User: Which surface of the ECF RNA polymerase sigma-E factor from Bacteroidota does this minibinder cover?

Target: MTAKEFCKQVLPLQDKIFRLAKKFFNSVDDADDAVQEVFHKLWTRKEDIDSFKSLEAFALIVTRNHCLDTIKAKKHHVTQLNLEHDIADSTSQQKNFENKDELVTVFKLLNELPELQRTIFHLRDVEGLEFDDIAEILSMNPVTVRVNLSRARKFIREKMIAIQNYEYKRD

Starting binder: MSELLEEIYELAFRVFEKYKEINPEEAEEFYYILQFFAYVSKKPDEEMLEEIREELKELLEEAEKQ

Folding the sequences together gives this model.
Amino acid sequence: MTAKEFCKQVLPLQDKIFRLAKKFFNSVDDADDAVQEVFHKLWTRKEDIDSFKSLEAFALIVTRNHCLDTIKAKKHHVTQLNLEHDIADSTSQQKNFENKDELVTVFKLLNELPELQRTIFHLRDVEGLEFDDIAEILSMNPVTVRVNLSRARKFIREKMIAIQNYEYKRD
Amino acid sequence: MSELLEEIYELAFRVFEKYKEINPEEAEEFYYILQFFAYVSKKPDEEMLEEIREELKELLEEAEKQ
Repeated sequence: MTAKEFCKQVLPLQDKIFRLAKKFFNSVDDADDAVQEVFHKLWTRKEDIDSFKSLEAFALIVTRNHCLDTIKAKKHHVTQLNLEHDIADSTSQQKNFENKDELVTVFKLLNELPELQRTIFHLRDVEGLEFDDIAEILSMNPVTVRVNLSRARKFIREKMIAIQNYEYKRD
Repeated sequence: MSELLEEIYELAFRVFEKYKEINPEEAEEFYYILQFFAYVSKKPDEEMLEEIREELKELLEEAEKQ
């Protein structure tokens, strides 16, 4: 694969890699460093890229593995994510969310999930990967992927419904 | 390392200028190479950069034959 072909396939993944890395790190600089490191790792696999069923899925798994390794190397600090900083970075969207409290609640609920369920939720519901791709990349049975996603969705849905019921004062 | 980086940026610009004359749509695709280099140049990998330099030299030679 030529350098032009590689850059053309990989560079569009920058935003997806950055969004995933931001789930692990509370600073823009750390997430940008993750994108750079992932691009370097993908480059070392340049000759293998055409054999991947989904480059996007592979890139996101490399991202997750890099982020987890970075957390282990630093110990402690990153496990206490500051969701309010993440929400401030993402409020440029034209979603008619009334306030930061709803976005903080959603991000806090996502962080209450086990890391594996949070990753599956992100890959499926944020990045739109197919179940078979997720299962292959994680080396998991597709049924196990679906079960973990179902549990994650149920947890978030039940917590969001409880919040809405308090706010609307059900009659 | 900075000499290698400067050589790569010069080559990429020359390839872009030649392809702009021959195939303007393809010339814009070299912008992806420049963006990628700007991103990875913070922690340069010499082996990677040498591979890219050689590919750019080949592309420039091919463009000059047209």

Advisor: The modelled site is a mostly helical patch near the start of the target sequence, with hydrophobic side chains bordered by polar and charged ones. All structures and effects on binding here are computed, not measured. Each mutant is compared with the working design, the best binder so far.

User: What does the binder swap p.Tyr39Leu do?

Advisor: The starting binder cannot be placed reliably, so this loop tyrosine's contacts are unknown. The swap is predicted to be harmless but is not kept. Leucine rests against target Gln14 and Phe39, to no evident advantage.

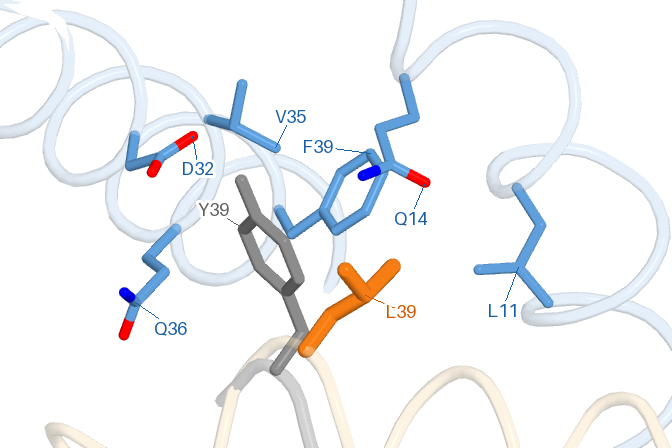
Binder p.Tyr39Leu, old side chain gray and new orange, with target Leu11, Gln14, Gln36 and Phe39 in blue. Here and below, any dashes link polar atoms that lie close in one sampled model; only those that persist from model to model count as bonds in the text.

User: And p.Lys42Leu, in the same loop?

Advisor: The lysine's partners are likewise unknown. The predicted effect is negative, and with the mutant's placement also uncertain, contacts cannot explain why.

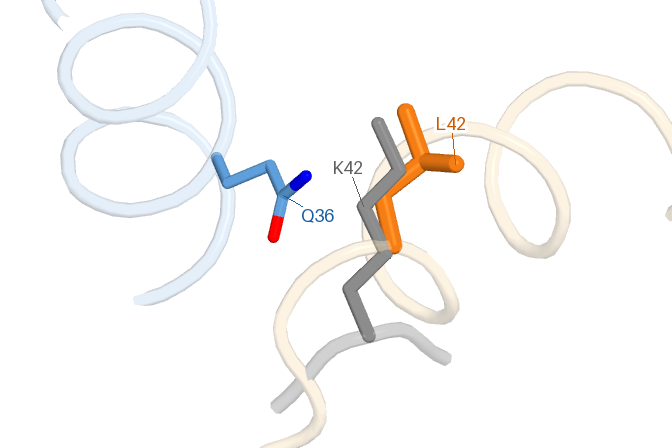
Binder p.Lys42Leu with target Gln36.

User: What about p.Val40Met?

Advisor: This loop valine has no assignable contacts either. The swap is predicted to be helpful and enters the working design. Methionine lies against target Gln36, Phe39 and His40, so its longer reach may help seat the loop.

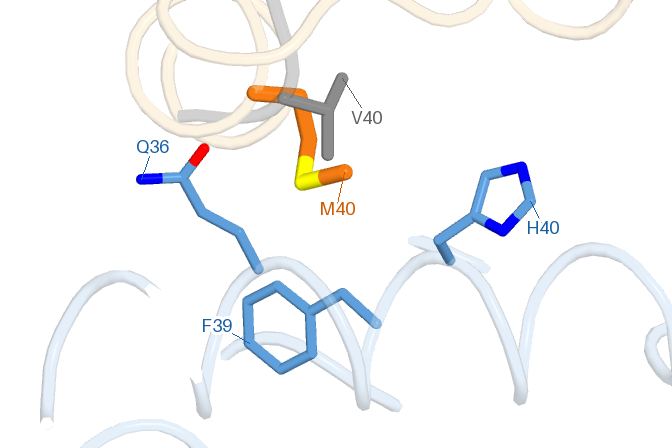
Binder p.Val40Met with target Gln36, Phe39 and His40.

User: How does p.Glu51Asp fare?

Advisor: In binder helix 3, Glu51 touches target Trp43 and forms a salt bridge with target Lys46. The predicted effect is neutral, so glutamate stays. The shorter aspartate keeps the tryptophan contact but loses the bridge, which therefore seems dispensable.

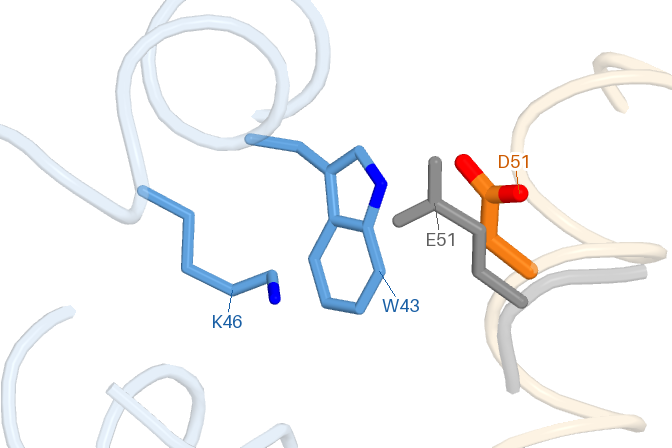
Binder p.Glu51Asp with target Trp43 and Lys46.

User: And the same shortening in helix 2, p.Glu29Asp?

Advisor: Binder Glu29 pairs with target Lys4 and Lys8. This is predicted to be harmless, though it is not adopted. Aspartate touches both lysines and bridges only to Lys8, apparently enough.

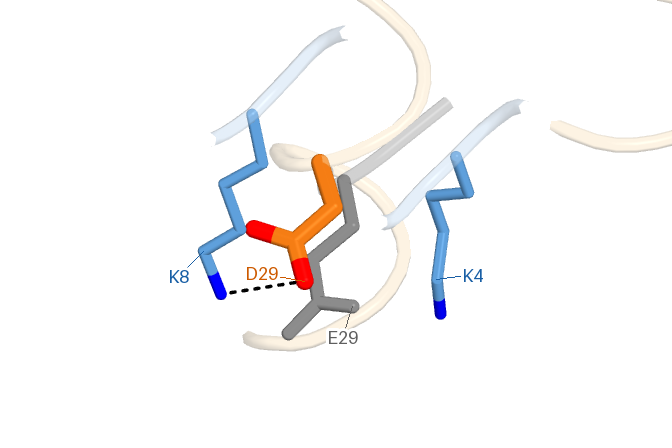
Binder p.Glu29Asp with target Lys4 and Lys8.

User: What if p.Val15Ala, p.Phe30Ile and p.Ile52Phe come together?

Advisor: Binder Val15, in helix 1, has no lasting target contact; Phe30 touches target Lys4, and Ile52 touches target Trp43. The predicted effect is positive, and all three carry forward.

Binder Phe52 spans target Ala3, Cys7 and Trp43, while Ile30 only grazes the lysine and Ala15 remains unengaged. Binder Phe36 also gains target Val10, and binder Lys42 pairs with target Asp33. The new ring plausibly fills out the hydrophobic patch, but no swap is isolated.

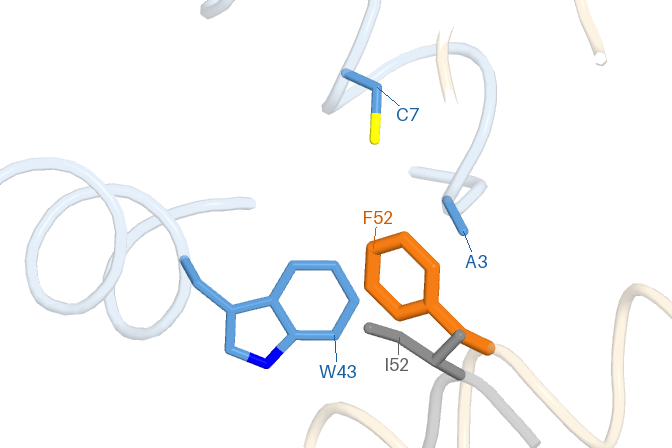
Binder p.Ile52Phe with target Ala3, Cys7 and Trp43.

User: How about p.Glu29Phe, p.Phe36Met, p.Asp45Asn and p.Glu51Met?

Advisor: Binder Glu29 now bridges to target Lys4, and Phe36 nestles among target Phe6, Cys7, Val10 and Phe39. The binder's loop Asp45 hydrogen-bonds to target His40, while Glu51 meets target Trp43 and Lys46. This mutant is predicted to be very harmful and has no dependable placement. Losing three acids and a well-surrounded ring could each contribute.

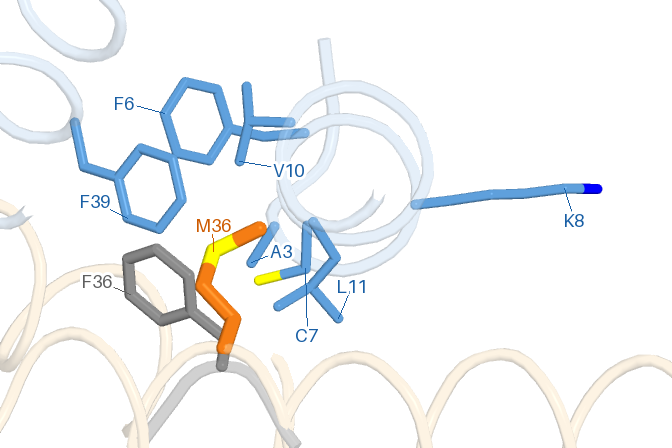
Binder p.Phe36Met, overlaid on the earlier design's pose, with target Phe6, Cys7, Val10 and Phe39.

User: What does p.Glu29Tyr do alone?

Advisor: It replaces the glutamate paired with target Lys4. The predicted effect is strongly negative, leaving no trustworthy docking arrangement. Since aspartate is tolerated, this position probably needs negative charge, modest size or both.

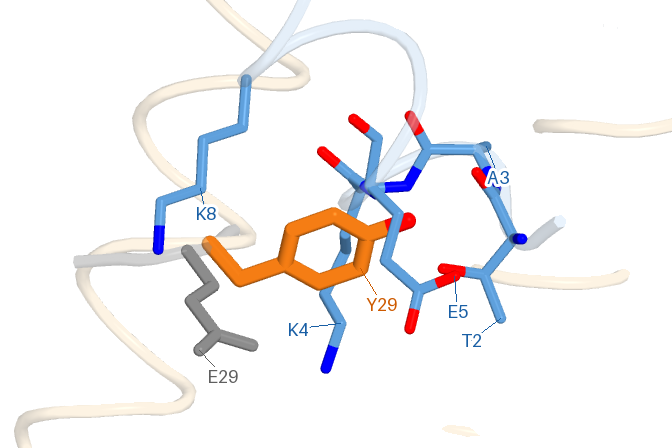
Binder p.Glu29Tyr, overlaid on the earlier design's pose, with target Lys4 and Lys8.

User: And p.Tyr39Arg with p.Lys43Ala?

Advisor: In the binder's loop, Tyr39 leans on target Leu11 and Gln14, and Lys43 brushes target Gln36. The pair is predicted to be helpful and joins the working design.

Arginine hydrogen-bonds to target Gln14 and forms a salt bridge with target Asp32; alanine makes no persistent contact. Binder Ser41 gains a backbone hydrogen bond to target Gln36. Charge pairing may offer what tyrosine and leucine cannot, though removing the lysine could also matter.

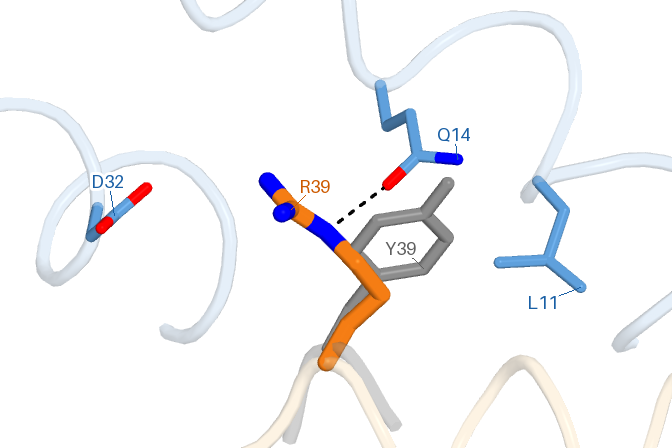
Binder p.Tyr39Arg with target Leu11, Gln14 and Asp32.

User: What happens with p.Glu55Thr?

Advisor: From binder helix 3, Glu55 covers target Thr2 and Ala3, hydrogen-bonding to the latter's backbone. Here the predicted effect is negative. Threonine scarcely reaches that alanine and is probably too short for the bond. Binder Ile33 gains target Cys7, but binder Phe36 and Leu59 lose target Val10 and Lys4, respectively.

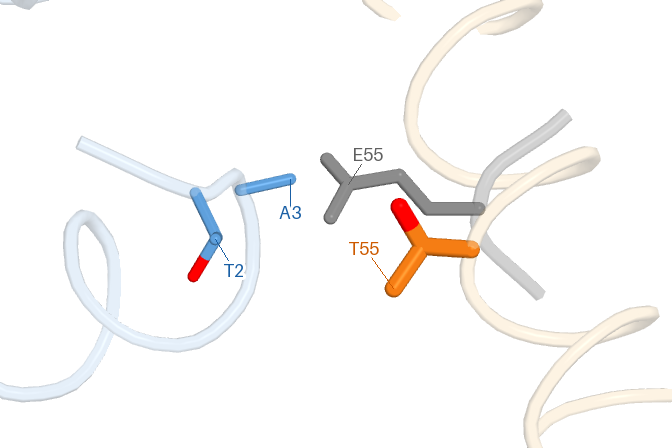
Binder p.Glu55Thr with target Thr2 and Ala3.

User: And p.Glu25Lys plus p.Glu29Asp?

Advisor: In binder helix 2, Glu25 has no regular target partner, while Glu29 bridges to target Lys4 and Lys8. Predicted binding hardly changes, and neither swap is kept. The new lysine stays unengaged, and aspartate again preserves the bridge to target Lys8, which may suffice.

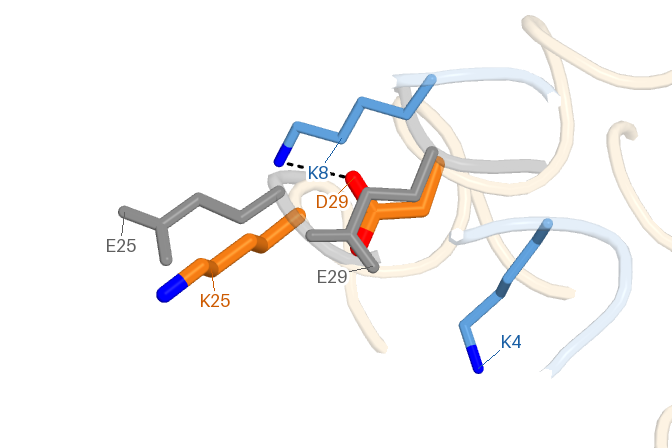
Binder p.Glu29Asp and p.Glu25Lys with target Lys4 and Lys8.

User: What of p.Lys42Trp with p.Glu51Pro?

Advisor: Binder Lys42 makes a backbone hydrogen bond to target Gln36, and Glu51 meets target Trp43 and Lys46. Together the swaps are predicted to be harmful. The new tryptophan bonds to target Gln36, but binder Met40 loses its packing there and Ser41 its backbone bond. Proline touches target Trp43 without the salt bridge. A crowded loop or a proline-strained helix could be responsible.

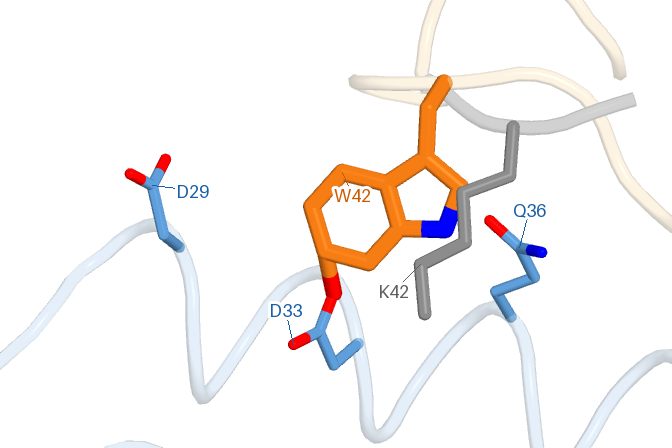
Binder p.Lys42Trp with target Asp29, Asp33 and Gln36.

User: How do p.Tyr32Trp, p.Gln35Trp, p.Met40Tyr and p.Met48Ile fare?

Advisor: In binder helix 2, Tyr32 covers target Cys7, Lys8 and Leu11, and Gln35 skims that leucine. Binder Met40 touches target Gln36, and Met48, in helix 3, touches target Trp43. The predicted effect is sharply negative, and the binder's position becomes uncertain. Three larger aromatics may overfill the interface, though the four swaps cannot be separated.

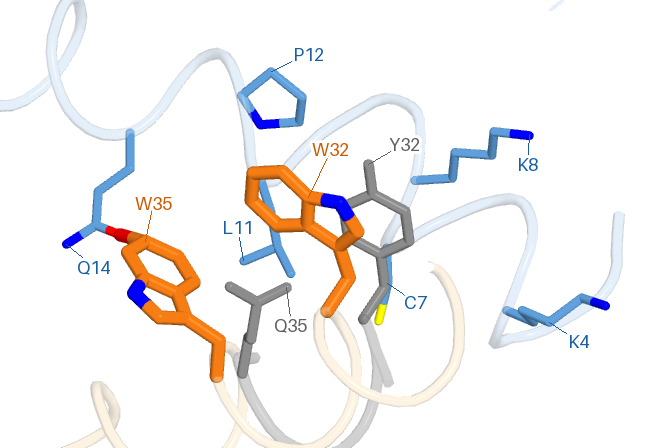
Binder p.Tyr32Trp and p.Gln35Trp with target Cys7, Lys8, Leu11 and Gln14.

User: What about p.Ser41Pro?

Advisor: This loop serine hydrogen-bonds to target Gln36, partly through the backbone. Proline is predicted to be harmless but is not adopted. It sits against target Asp32 and Gln36, perhaps offsetting the loss of those bonds and of one between binder Asp45 and target His40.

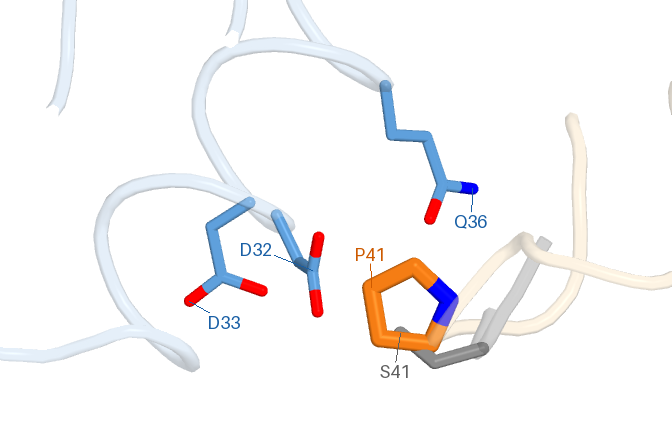
Binder p.Ser41Pro with target Asp32, Asp33 and Gln36.

User: And p.Asp45Ile with p.Phe52Leu?

Advisor: Binder Asp45 bonds to target His40, and Phe52 spans target Ala3, Cys7 and Trp43. The combination is predicted to be very harmful, with no reliable bound arrangement. The previous mutant tolerates losing the histidine bond, which casts suspicion on removing the ring, but isoleucine might also distort the loop.

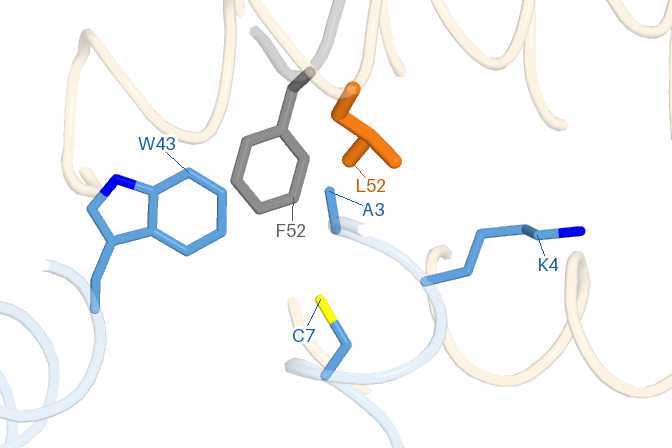
Binder p.Phe52Leu with target Ala3, Cys7 and Trp43.

User: What does p.Pro24Glu do?

Advisor: This proline in binder helix 2 lacks any steady target partner. The predicted effect is neutral, and proline stays. Glutamate finds no partner either, presumably being too distant.

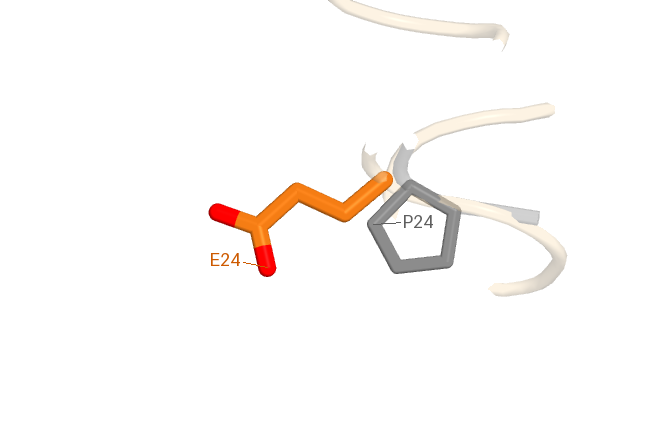
Binder p.Pro24Glu, with no target residue near enough to draw.

User: And p.Glu29Asp, p.Tyr32Ser, p.Ser41Pro and p.Lys42Arg together?

Advisor: Binder Glu29 pairs with target Lys4 and Lys8, Tyr32 covers target Cys7, Lys8 and Leu11, and Ser41 and Lys42 bond to target Gln36. The predicted effect is positive, and all four are kept.

Arginine retains the backbone bond and adds salt bridges to target Asp33 and Glu37. Aspartate bridges to target Lys8, serine touches target Cys7, and proline meets target Asp32 and Gln36. Binder Glu55 gains a hydrogen bond to target Thr2. Since the aspartate and proline swaps are each neutral alone, arginine or serine may drive the gain, although the swaps could cooperate.

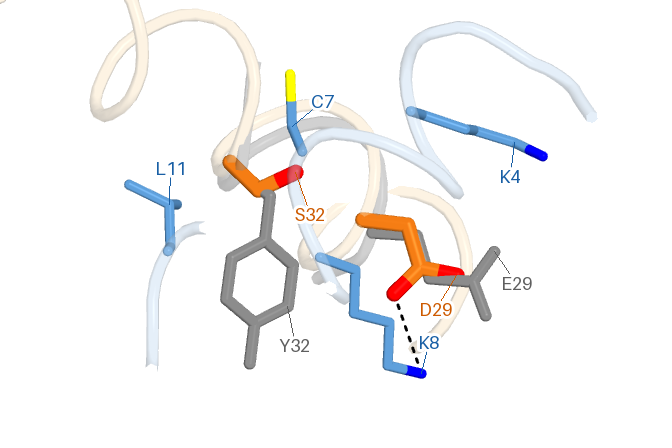
Binder p.Tyr32Ser and p.Glu29Asp with target Lys4, Cys7, Lys8 and Leu11.

User: Which design is best overall?

Advisor: That last mutant, which is predicted to bind far better than the starting binder. Its interface is modelled with moderate confidence.

Final binder: MSELLEEIYELAFRAFEKYKEINPEEAEDIYSILQFFARMPRAPDEEMLEEFREELKELLEEAEKQ

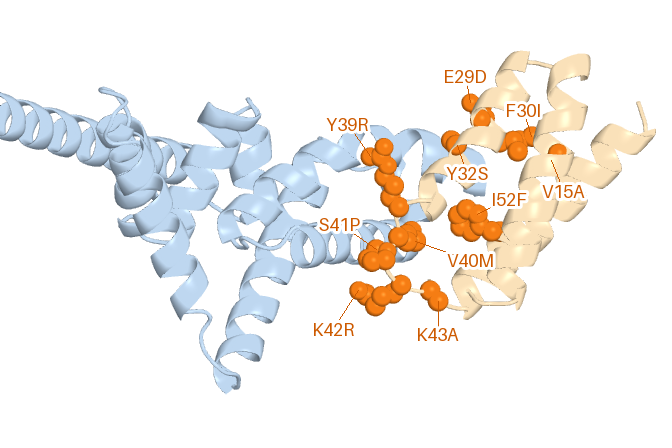
The final complex, target pale blue and binder pale orange, with side chains that differ from the start as orange spheres.

User: What does this target want from a binder?

Advisor: The predictions favor a hydrophobic center: binder Phe36 against target Phe6, Cys7, Val10 and Phe39, and binder Phe52 and Met48 against target Trp43. Around it, they favor an acid at binder position 29, facing target Lys4 and Lys8, and a glutamate at 55, long enough to reach the backbone of target Ala3. In the binder's loop, they favor methionine at 40 beside target Gln36, arginine at 39 beside target Gln14, and arginine at 42 facing target Asp33 and Glu37, though both arginines arrive with other swaps.

They disfavor an aromatic at binder position 29, threonine at 55 and leucine at 42. Less certainly, because the evidence comes from combined swaps, they argue against removing the rings at 36 and 52, putting proline at 51, or adding aromatic bulk at 32, 35, 40 and 42.